The target is mitochondrial Cx9C motif-containing protein 4 from a fungus classed as Agaricomycetes incertae sedis, and the sequence used may be just one domain of it. The site spans several helices and two loop stretches, with a mix of hydrophobic, polar and charged side chains.

Target sequence: MSQGTPKPSEPPCQAEACALQACLNKNTYSPDKCDQHLRKLYKCCQSMYDSTDGKGESTACPMQSVVLRWLKTHGESP

The binder is an antibody Fv, which starts as: VH: EVQLVESGGGLVQPGGSLRLSCAASGFKYTYAAIHWVRQAPGKGLEWVGWIAPVVEDTNYADSVKGRFTISADTSKNTAYLQMNSLRAEDTAVYYCARGFIISFSMRPKVTDMDYWGQGTLVTVSS VL: DIQMTQSPSSLSASVGDRVTITCRASQDISDNLAWYQQKPGKAPKLLIYSADKLQSGVPSRFSGSGSGTDFTLTISSLQPEDFATYYCQQVDRYSATFGQGTKVEIK

This is the structural model for those sequences.
């Protein structure tokens, strides 16, 4: 997946979602090894929600309430 | 040491309700999927449903859909099975079991069950 | 709705025997199949996932094979502790389904 920030033709945070999926596929019963990837995805998703006043959407992102709750309880490093 | 402990089983009349708990420890809930599986006396295993607690997504077997509700409290690492409109055929040992989310798409994909609780008996009888 | 059919329903074998249990799915499930062992009065234990992958801590005498609709669990040299009931299981995005079980008795 490209590092670049693509135009609207690509779902927001798709690169982060792909990285998480690849990690989870390699670590089926040890998903804790993928924590960094989940954090990156949810930070991306929160940035998208912030920049669109919560009105943005992406198939790569869960609902904003899920993202906010997770980051709050794991937000040692925003 | 992963642990899953079911509680809340007992005797209940047909048409009644009962709530089971599945207390989990020894693992992070971030990726967890909690399955409920039941086994009627002398019978095989029957899947009841699962919840992915962090994303609050659930699925149910057709045999219990509309009567049972699975929920979770992530602050307590506990999943719940609320059983309503109970019938004699719901009599079983109820297990909770851990799987994991392996797809975070809008329809999560989960794994099989690598750790199981000890089970709790529910008896539905007049 | 996917049905899982196991064969045989029960079998008796001697210590050291090679034991084979089969599982058939009513439609193609790729390699999304698990095998469980359950001893009387105990919860099931995962043996094999993804059709042929051995779960950690499970003895290497257990193996799985197959894809699509036909799957096999093999115990290469039956041990006294392998007396149990065995279940196959599929998981898809909406549900999970178990086979009816195979009881293995050791003579």

Numbering runs sequentially along each chain, with no antibody scheme, and binder residues are labelled heavy or light. Nothing here is measured in a lab: the structures and the effect of every change all come from computation. Each mutant is compared with the parent sequence, meaning the best design so far.

The first mutant is heavy T111E, in CDR-H3. The starting Fv has no reliable placement on the target, so heavy Thr111 has no known partners. The change is predicted to be harmful and is dropped. The mutant cannot be placed either, so contacts offer no explanation.

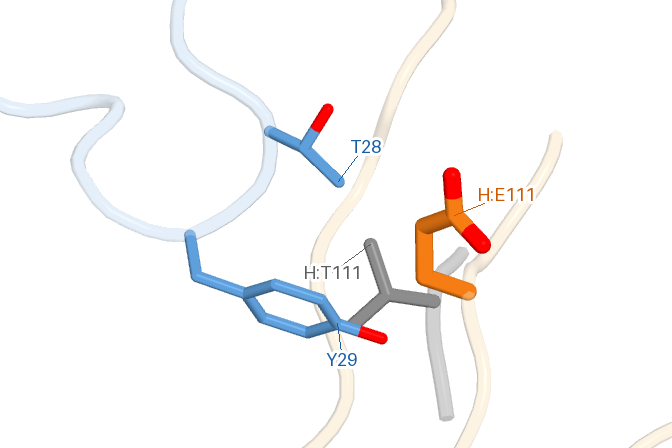
Heavy T111E near target Thr28 and Tyr29, with the old side chain gray, the new one orange and target residues blue. The close-ups each come from a single predicted structure, whose polar contacts are dashed; the description keeps to bonds found in a majority of the models.

Next door, heavy D112V replaces an aspartate, also without assignable contacts, with a small hydrophobic residue. Computed binding stays about level. The docking remains uncertain, and the aspartate is kept.

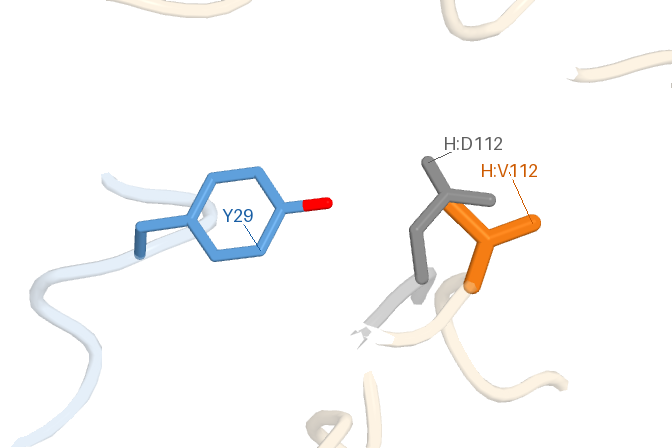
Heavy D112V beside target Tyr29.

Heavy F100L + heavy F104I + light Y49F makes two CDR-H3 aromatics aliphatic and removes a framework hydroxyl, all at positions with undefined contacts. Predicted binding is weaker, and the set is discarded. With no trustworthy complex, the loss cannot be traced to any one change.

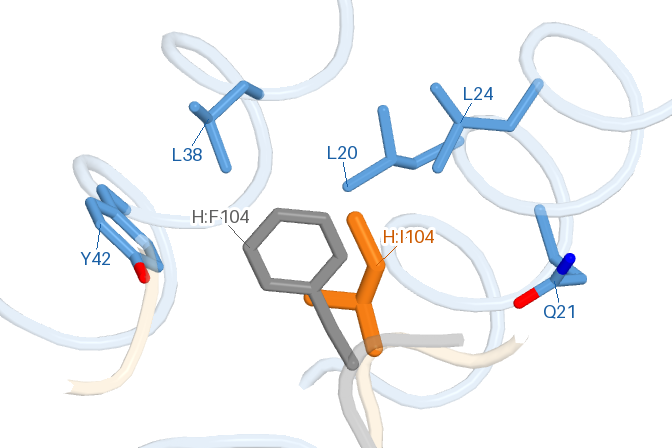
Heavy F104I among target Leu20, Gln21, Leu24, Leu38 and Tyr42.

Heavy I102L moves the branch point of another CDR-H3 side chain whose partners are unknown. It is expected to enhance affinity, and this mutant becomes the parent sequence. The Fv now settles into a defined position, with a backbone hydrogen bond from heavy Leu102 to target Gln21. Leucine's shape may let the loop sit more comfortably against this helix.

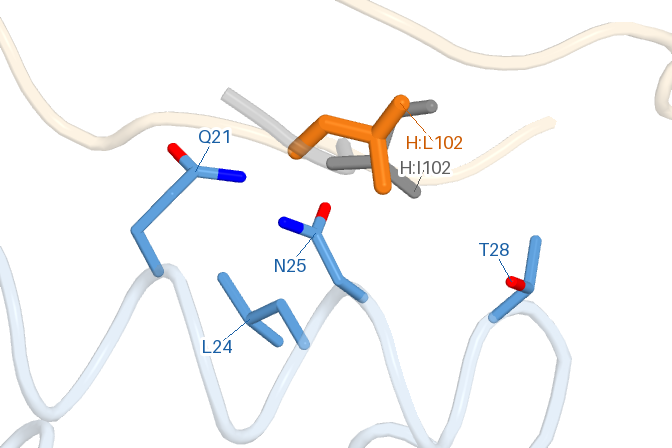
Heavy I102L with target Gln21, Leu24, Asn25 and Thr28.

In heavy L102Y + heavy D112Y + light Y49F, the leucine being replaced makes that bond, the aspartate grazes target Tyr29, and the light chain tyrosine rests on target Thr28 and Tyr29. Computed binding goes down, so the parent sequence stands. The defined docking is lost. Two new tyrosines could crowd the interface, though no change is isolated.

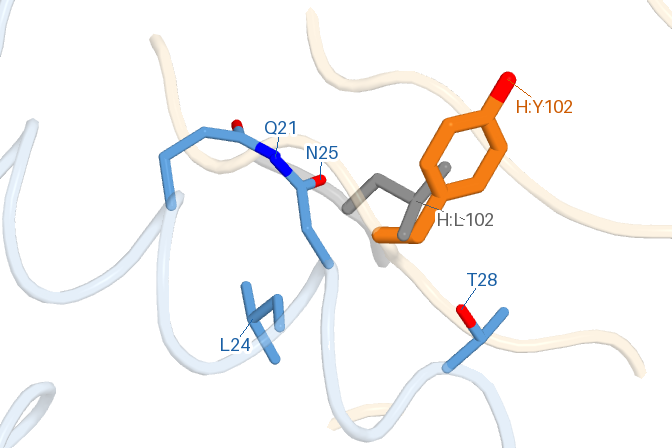
Heavy L102Y with target Gln21, Leu24, Asn25 and Thr28.

Now take heavy V55I + heavy F100V + heavy M106Q. Heavy Val55, in CDR-H2, brushes target Tyr42 and Val66; heavy Phe100 lies against target Tyr29 and Pro31; heavy Met106, in CDR-H3, skims target Ser58, Thr59, Cys61 and Met63. The combination is predicted to be harmless but no better, and is not kept. The isoleucine and valine retain the old contacts, while heavy Gln106 hydrogen bonds to the backbone of target Cys61 and meets target Pro62. Heavy Thr111 and Asp112 also gain hydrogen bonds to target Tyr29, so extra bonds need not mean a better prediction.

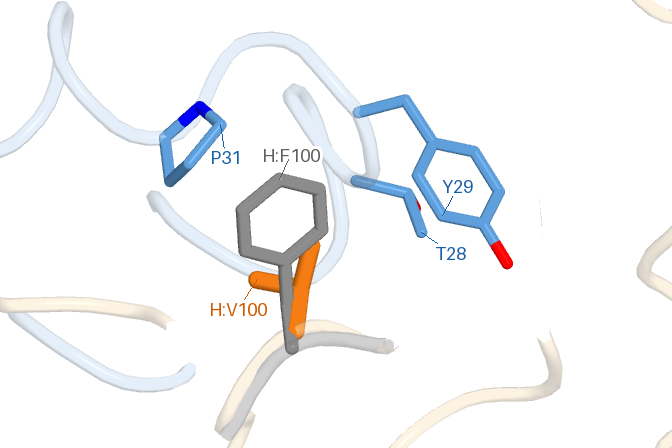
Heavy F100V near target Thr28, Tyr29 and Pro31.

Heavy F100V + heavy S103T + light Q55L joins the same valine to changes at two marginal contacts: heavy Ser103 with target Gln21, and light Gln55, in CDR-L2, with target Tyr29. Predicted binding hardly moves, and the set is left behind. Both marginal contacts become closer, and the backbone of heavy Asp112 bonds to target Tyr29. Perhaps offsetting this, heavy Leu102 loses its bond and light Tyr49 leaves target Thr28.

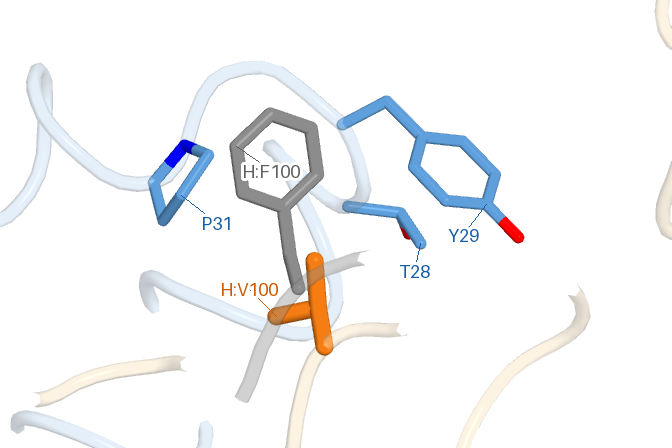
Heavy F100V alongside target Thr28, Tyr29 and Pro31.

Heavy V55I alone enlarges the valine that just reaches target Tyr42 and Val66. Expected affinity is about the same, so valine stays. Isoleucine touches the same pair just as lightly.

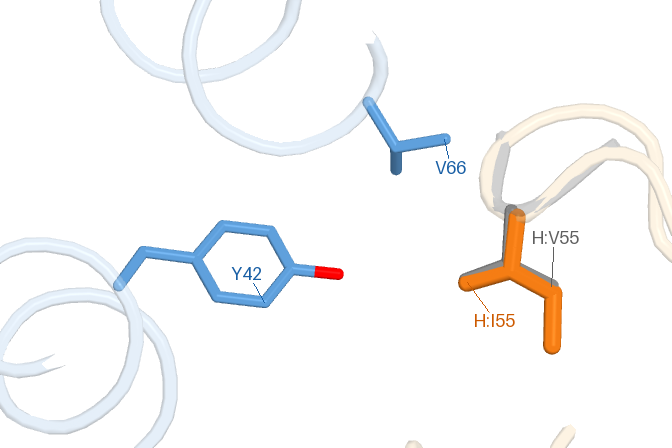
Heavy V55I near target Tyr42 and Val66.

Heavy F100V alone removes the ring lying on target Tyr29 and Pro31. This is predicted to be harmless, without displacing the parent sequence. Valine covers both partners, suggesting the ring is dispensable. Heavy Thr111 and Asp112 gain bonds to target Tyr29, while heavy Leu102 loses its bond to target Gln21.

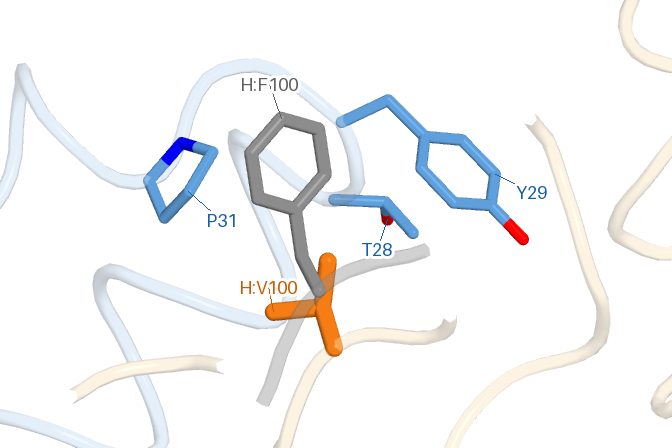
Heavy F100V with target Thr28, Tyr29 and Pro31.

Heavy D114P puts proline at the base of CDR-H3, where aspartate leans on target Tyr29. Computed binding is essentially unchanged, and proline is not adopted. It keeps that contact, although heavy Leu102 loses its bond, heavy Thr111 leaves target Tyr29 and light Tyr49 leaves target Thr28. The charge here seems to matter little.

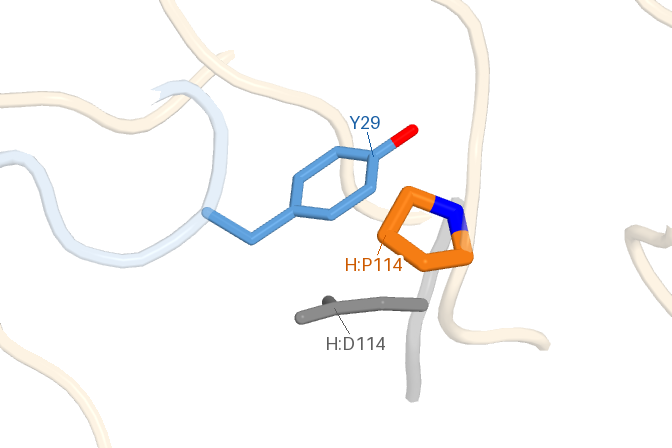
Heavy D114P beside target Tyr29.

Heavy F100I offers another aliphatic substitute for the ring against target Tyr29 and Pro31. The predicted effect is neutral, and phenylalanine remains. Isoleucine holds only target Tyr29, and the heavy Leu102 bond again disappears, apparently at little cost.

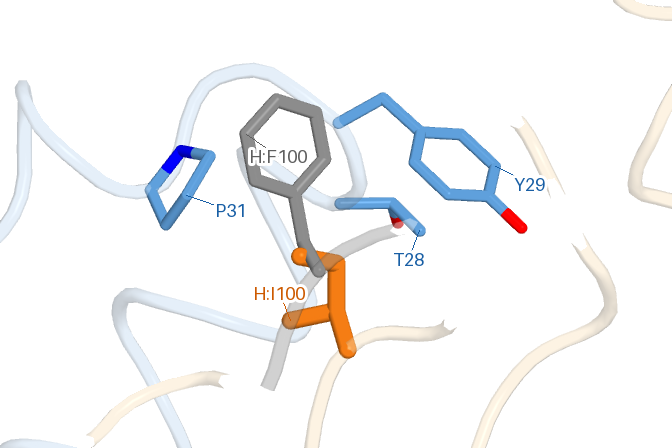
Heavy F100I with target Thr28, Tyr29 and Pro31.

Heavy V55I + heavy F104H + heavy M106Q alters the loosely engaged valine and methionine along with heavy Phe104, which sits against target Leu20, Leu24 and Leu38. It is predicted to boost binding greatly, and all three changes enter the parent sequence. Heavy His104 nestles against target Leu20, Leu38 and Tyr42 and hydrogen bonds to that tyrosine. Heavy Gln106 bonds to the backbones of target Ser58 and Cys61, and pairs main chain to main chain with target Thr59. Heavy Ile55 meets target Pro62 and heavy Ser105 meets target Ala60. Lost are the heavy Leu102 bond and the contacts of heavy Thr30 with target Trp70 and heavy Thr111 with target Tyr29.

Histidine plausibly suits a hydrophobic patch edged by a hydroxyl, and glutamine an exposed loop backbone. The other two changes were neutral in earlier mutants, which points toward histidine, but it is never tested alone and may need them.

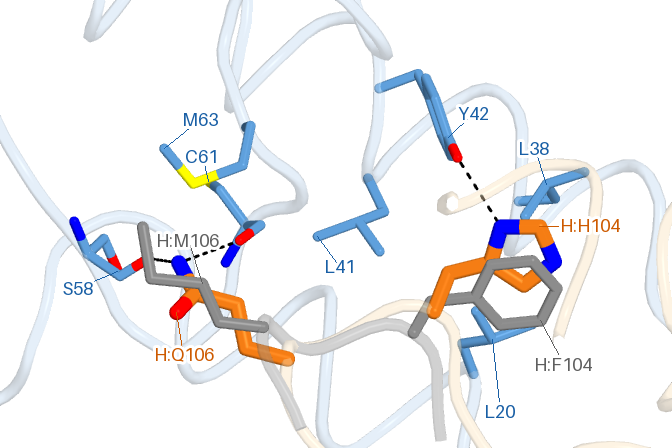
Heavy F104H + heavy M106Q among target Leu20, Leu38, Leu41, Tyr42, Ser58, Cys61 and Met63.

Heavy F100V returns on this background, where the ring still contacts target Tyr29 and Pro31. Computed binding holds steady, and the change is set aside. Valine keeps both partners, and heavy Thr30 regains target Trp70. Heavy Gln106 trades its bond to target Cys61 for contact with target Pro62 and Met63, while heavy Ser105 leaves target Ala60.

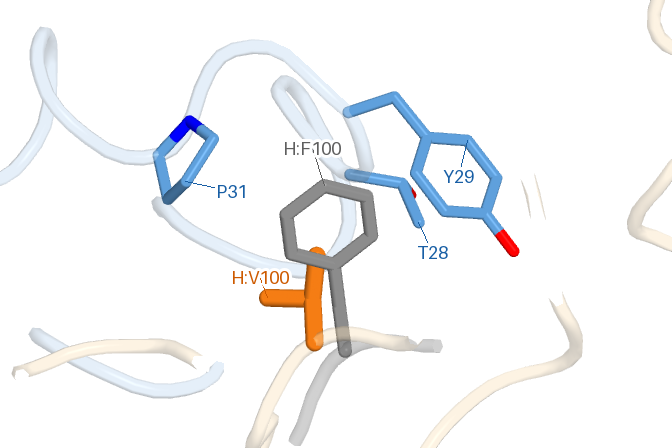
Heavy F100V next to target Thr28, Tyr29 and Pro31.

Heavy L102F + heavy D114S + light Y49K replaces a leucine now against target Leu24 and Thr28, an aspartate grazing target Tyr29, and a tyrosine resting on that same ring. Predicted binding is far weaker, and the mutant is rejected. No reliable complex remains. Phenylalanine may be too bulky, or lysine a poor substitute for an aromatic face, but the effects cannot be separated.

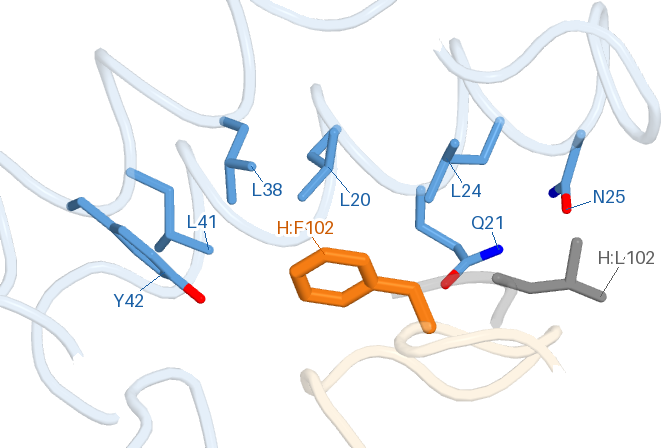
Heavy L102F among target Leu20, Gln21, Leu24, Asn25, Leu38, Leu41 and Tyr42.

Heavy K28Y, in CDR-H1, swaps out a lysine that touches target Asp32 and forms a salt bridge with target Asp35. It is expected to reduce affinity, so lysine stays. Tyrosine contacts both aspartates and hydrogen bonds to target Asp35, and heavy Thr30 gains packing and a bond with target Trp70. These probably fail to replace a positive charge beside two acids.

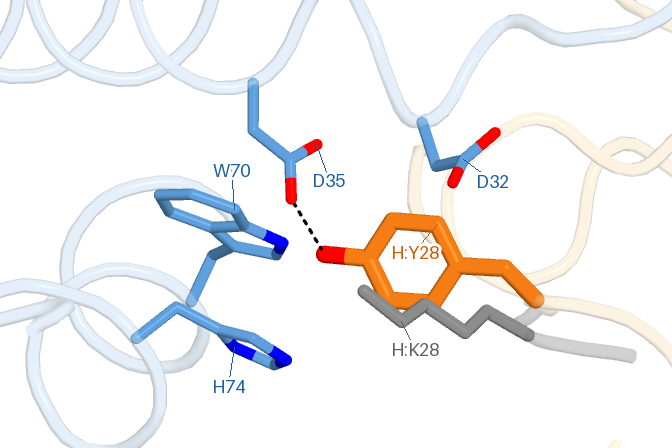
Heavy K28Y with target Asp32, Asp35, Trp70 and His74.

Heavy D112G strips the side chain from an aspartate that now hydrogen bonds to target Tyr29. Computed binding goes up, and glycine is carried forward. Its backbone makes the bond instead, heavy Thr111 and light Leu46 close onto target Tyr29, and light Tyr49 regains target Thr28. Extra room or flexibility probably lets both chains gather around this loop. Valine also removed the charge without a gain, though in a different background.

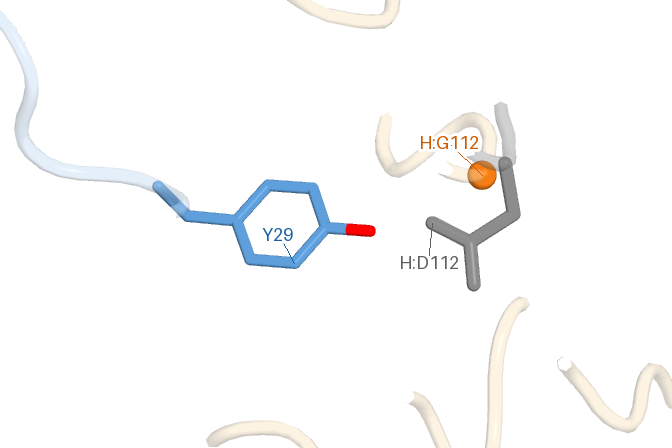
Heavy D112G beside target Tyr29.

The best design overall carries heavy V55I + I102L + F104H + M106Q + D112G. Its predicted binding is far stronger than that of the starting Fv, with moderate confidence in the modelled interface.

Final sequence: VH: EVQLVESGGGLVQPGGSLRLSCAASGFKYTYAAIHWVRQAPGKGLEWVGWIAPVIEDTNYADSVKGRFTISADTSKNTAYLQMNSLRAEDTAVYYCARGFILSHSQRPKVTGMDYWGQGTLVTVSS VL: DIQMTQSPSSLSASVGDRVTITCRASQDISDNLAWYQQKPGKAPKLLIYSADKLQSGVPSRFSGSGSGTDFTLTISSLQPEDFATYYCQQVDRYSATFGQGTKVEIK

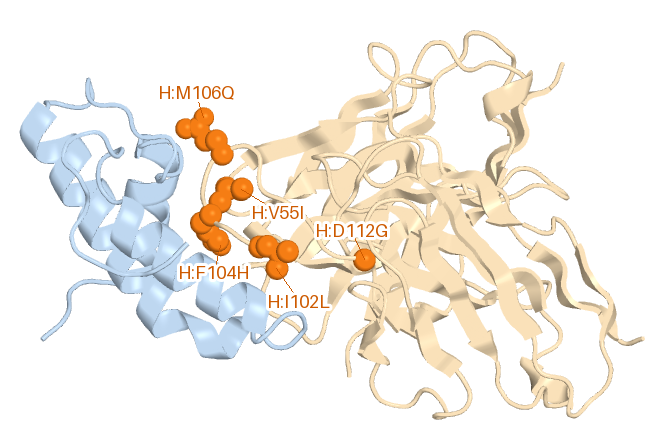
The whole final complex, with the target pale blue, the binder pale orange and side chains that differ from the start as orange spheres.

The predictions favor a binder that surrounds target Tyr29 with heavy Phe100, Thr111 and Asp114 and light Leu46 and Tyr49, with glycine at heavy 112 supplying a backbone bond. Against the helices, they favor leucine at heavy 102 for target Leu24, while heavy Tyr31 covers target Leu24, Pro31 and Leu38 and bonds to target Asp35. They also favor, as a set, a hydrogen-bonding ring at heavy 104 for target Tyr42, an amide at heavy 106 for the target Cys61 backbone, and isoleucine at heavy 55. Charges are best kept complementary, with heavy Glu56 pairing with target Arg69 and lysine retained at heavy 28.

Heavy 100 tolerates valine or isoleucine, with no predicted gain. The changes to avoid are tyrosine at heavy 28, glutamate at heavy 111 (tried only in the starting Fv), and the combinations that replace light Tyr49 while putting an aromatic at heavy 102 or making heavy 100 and 104 aliphatic.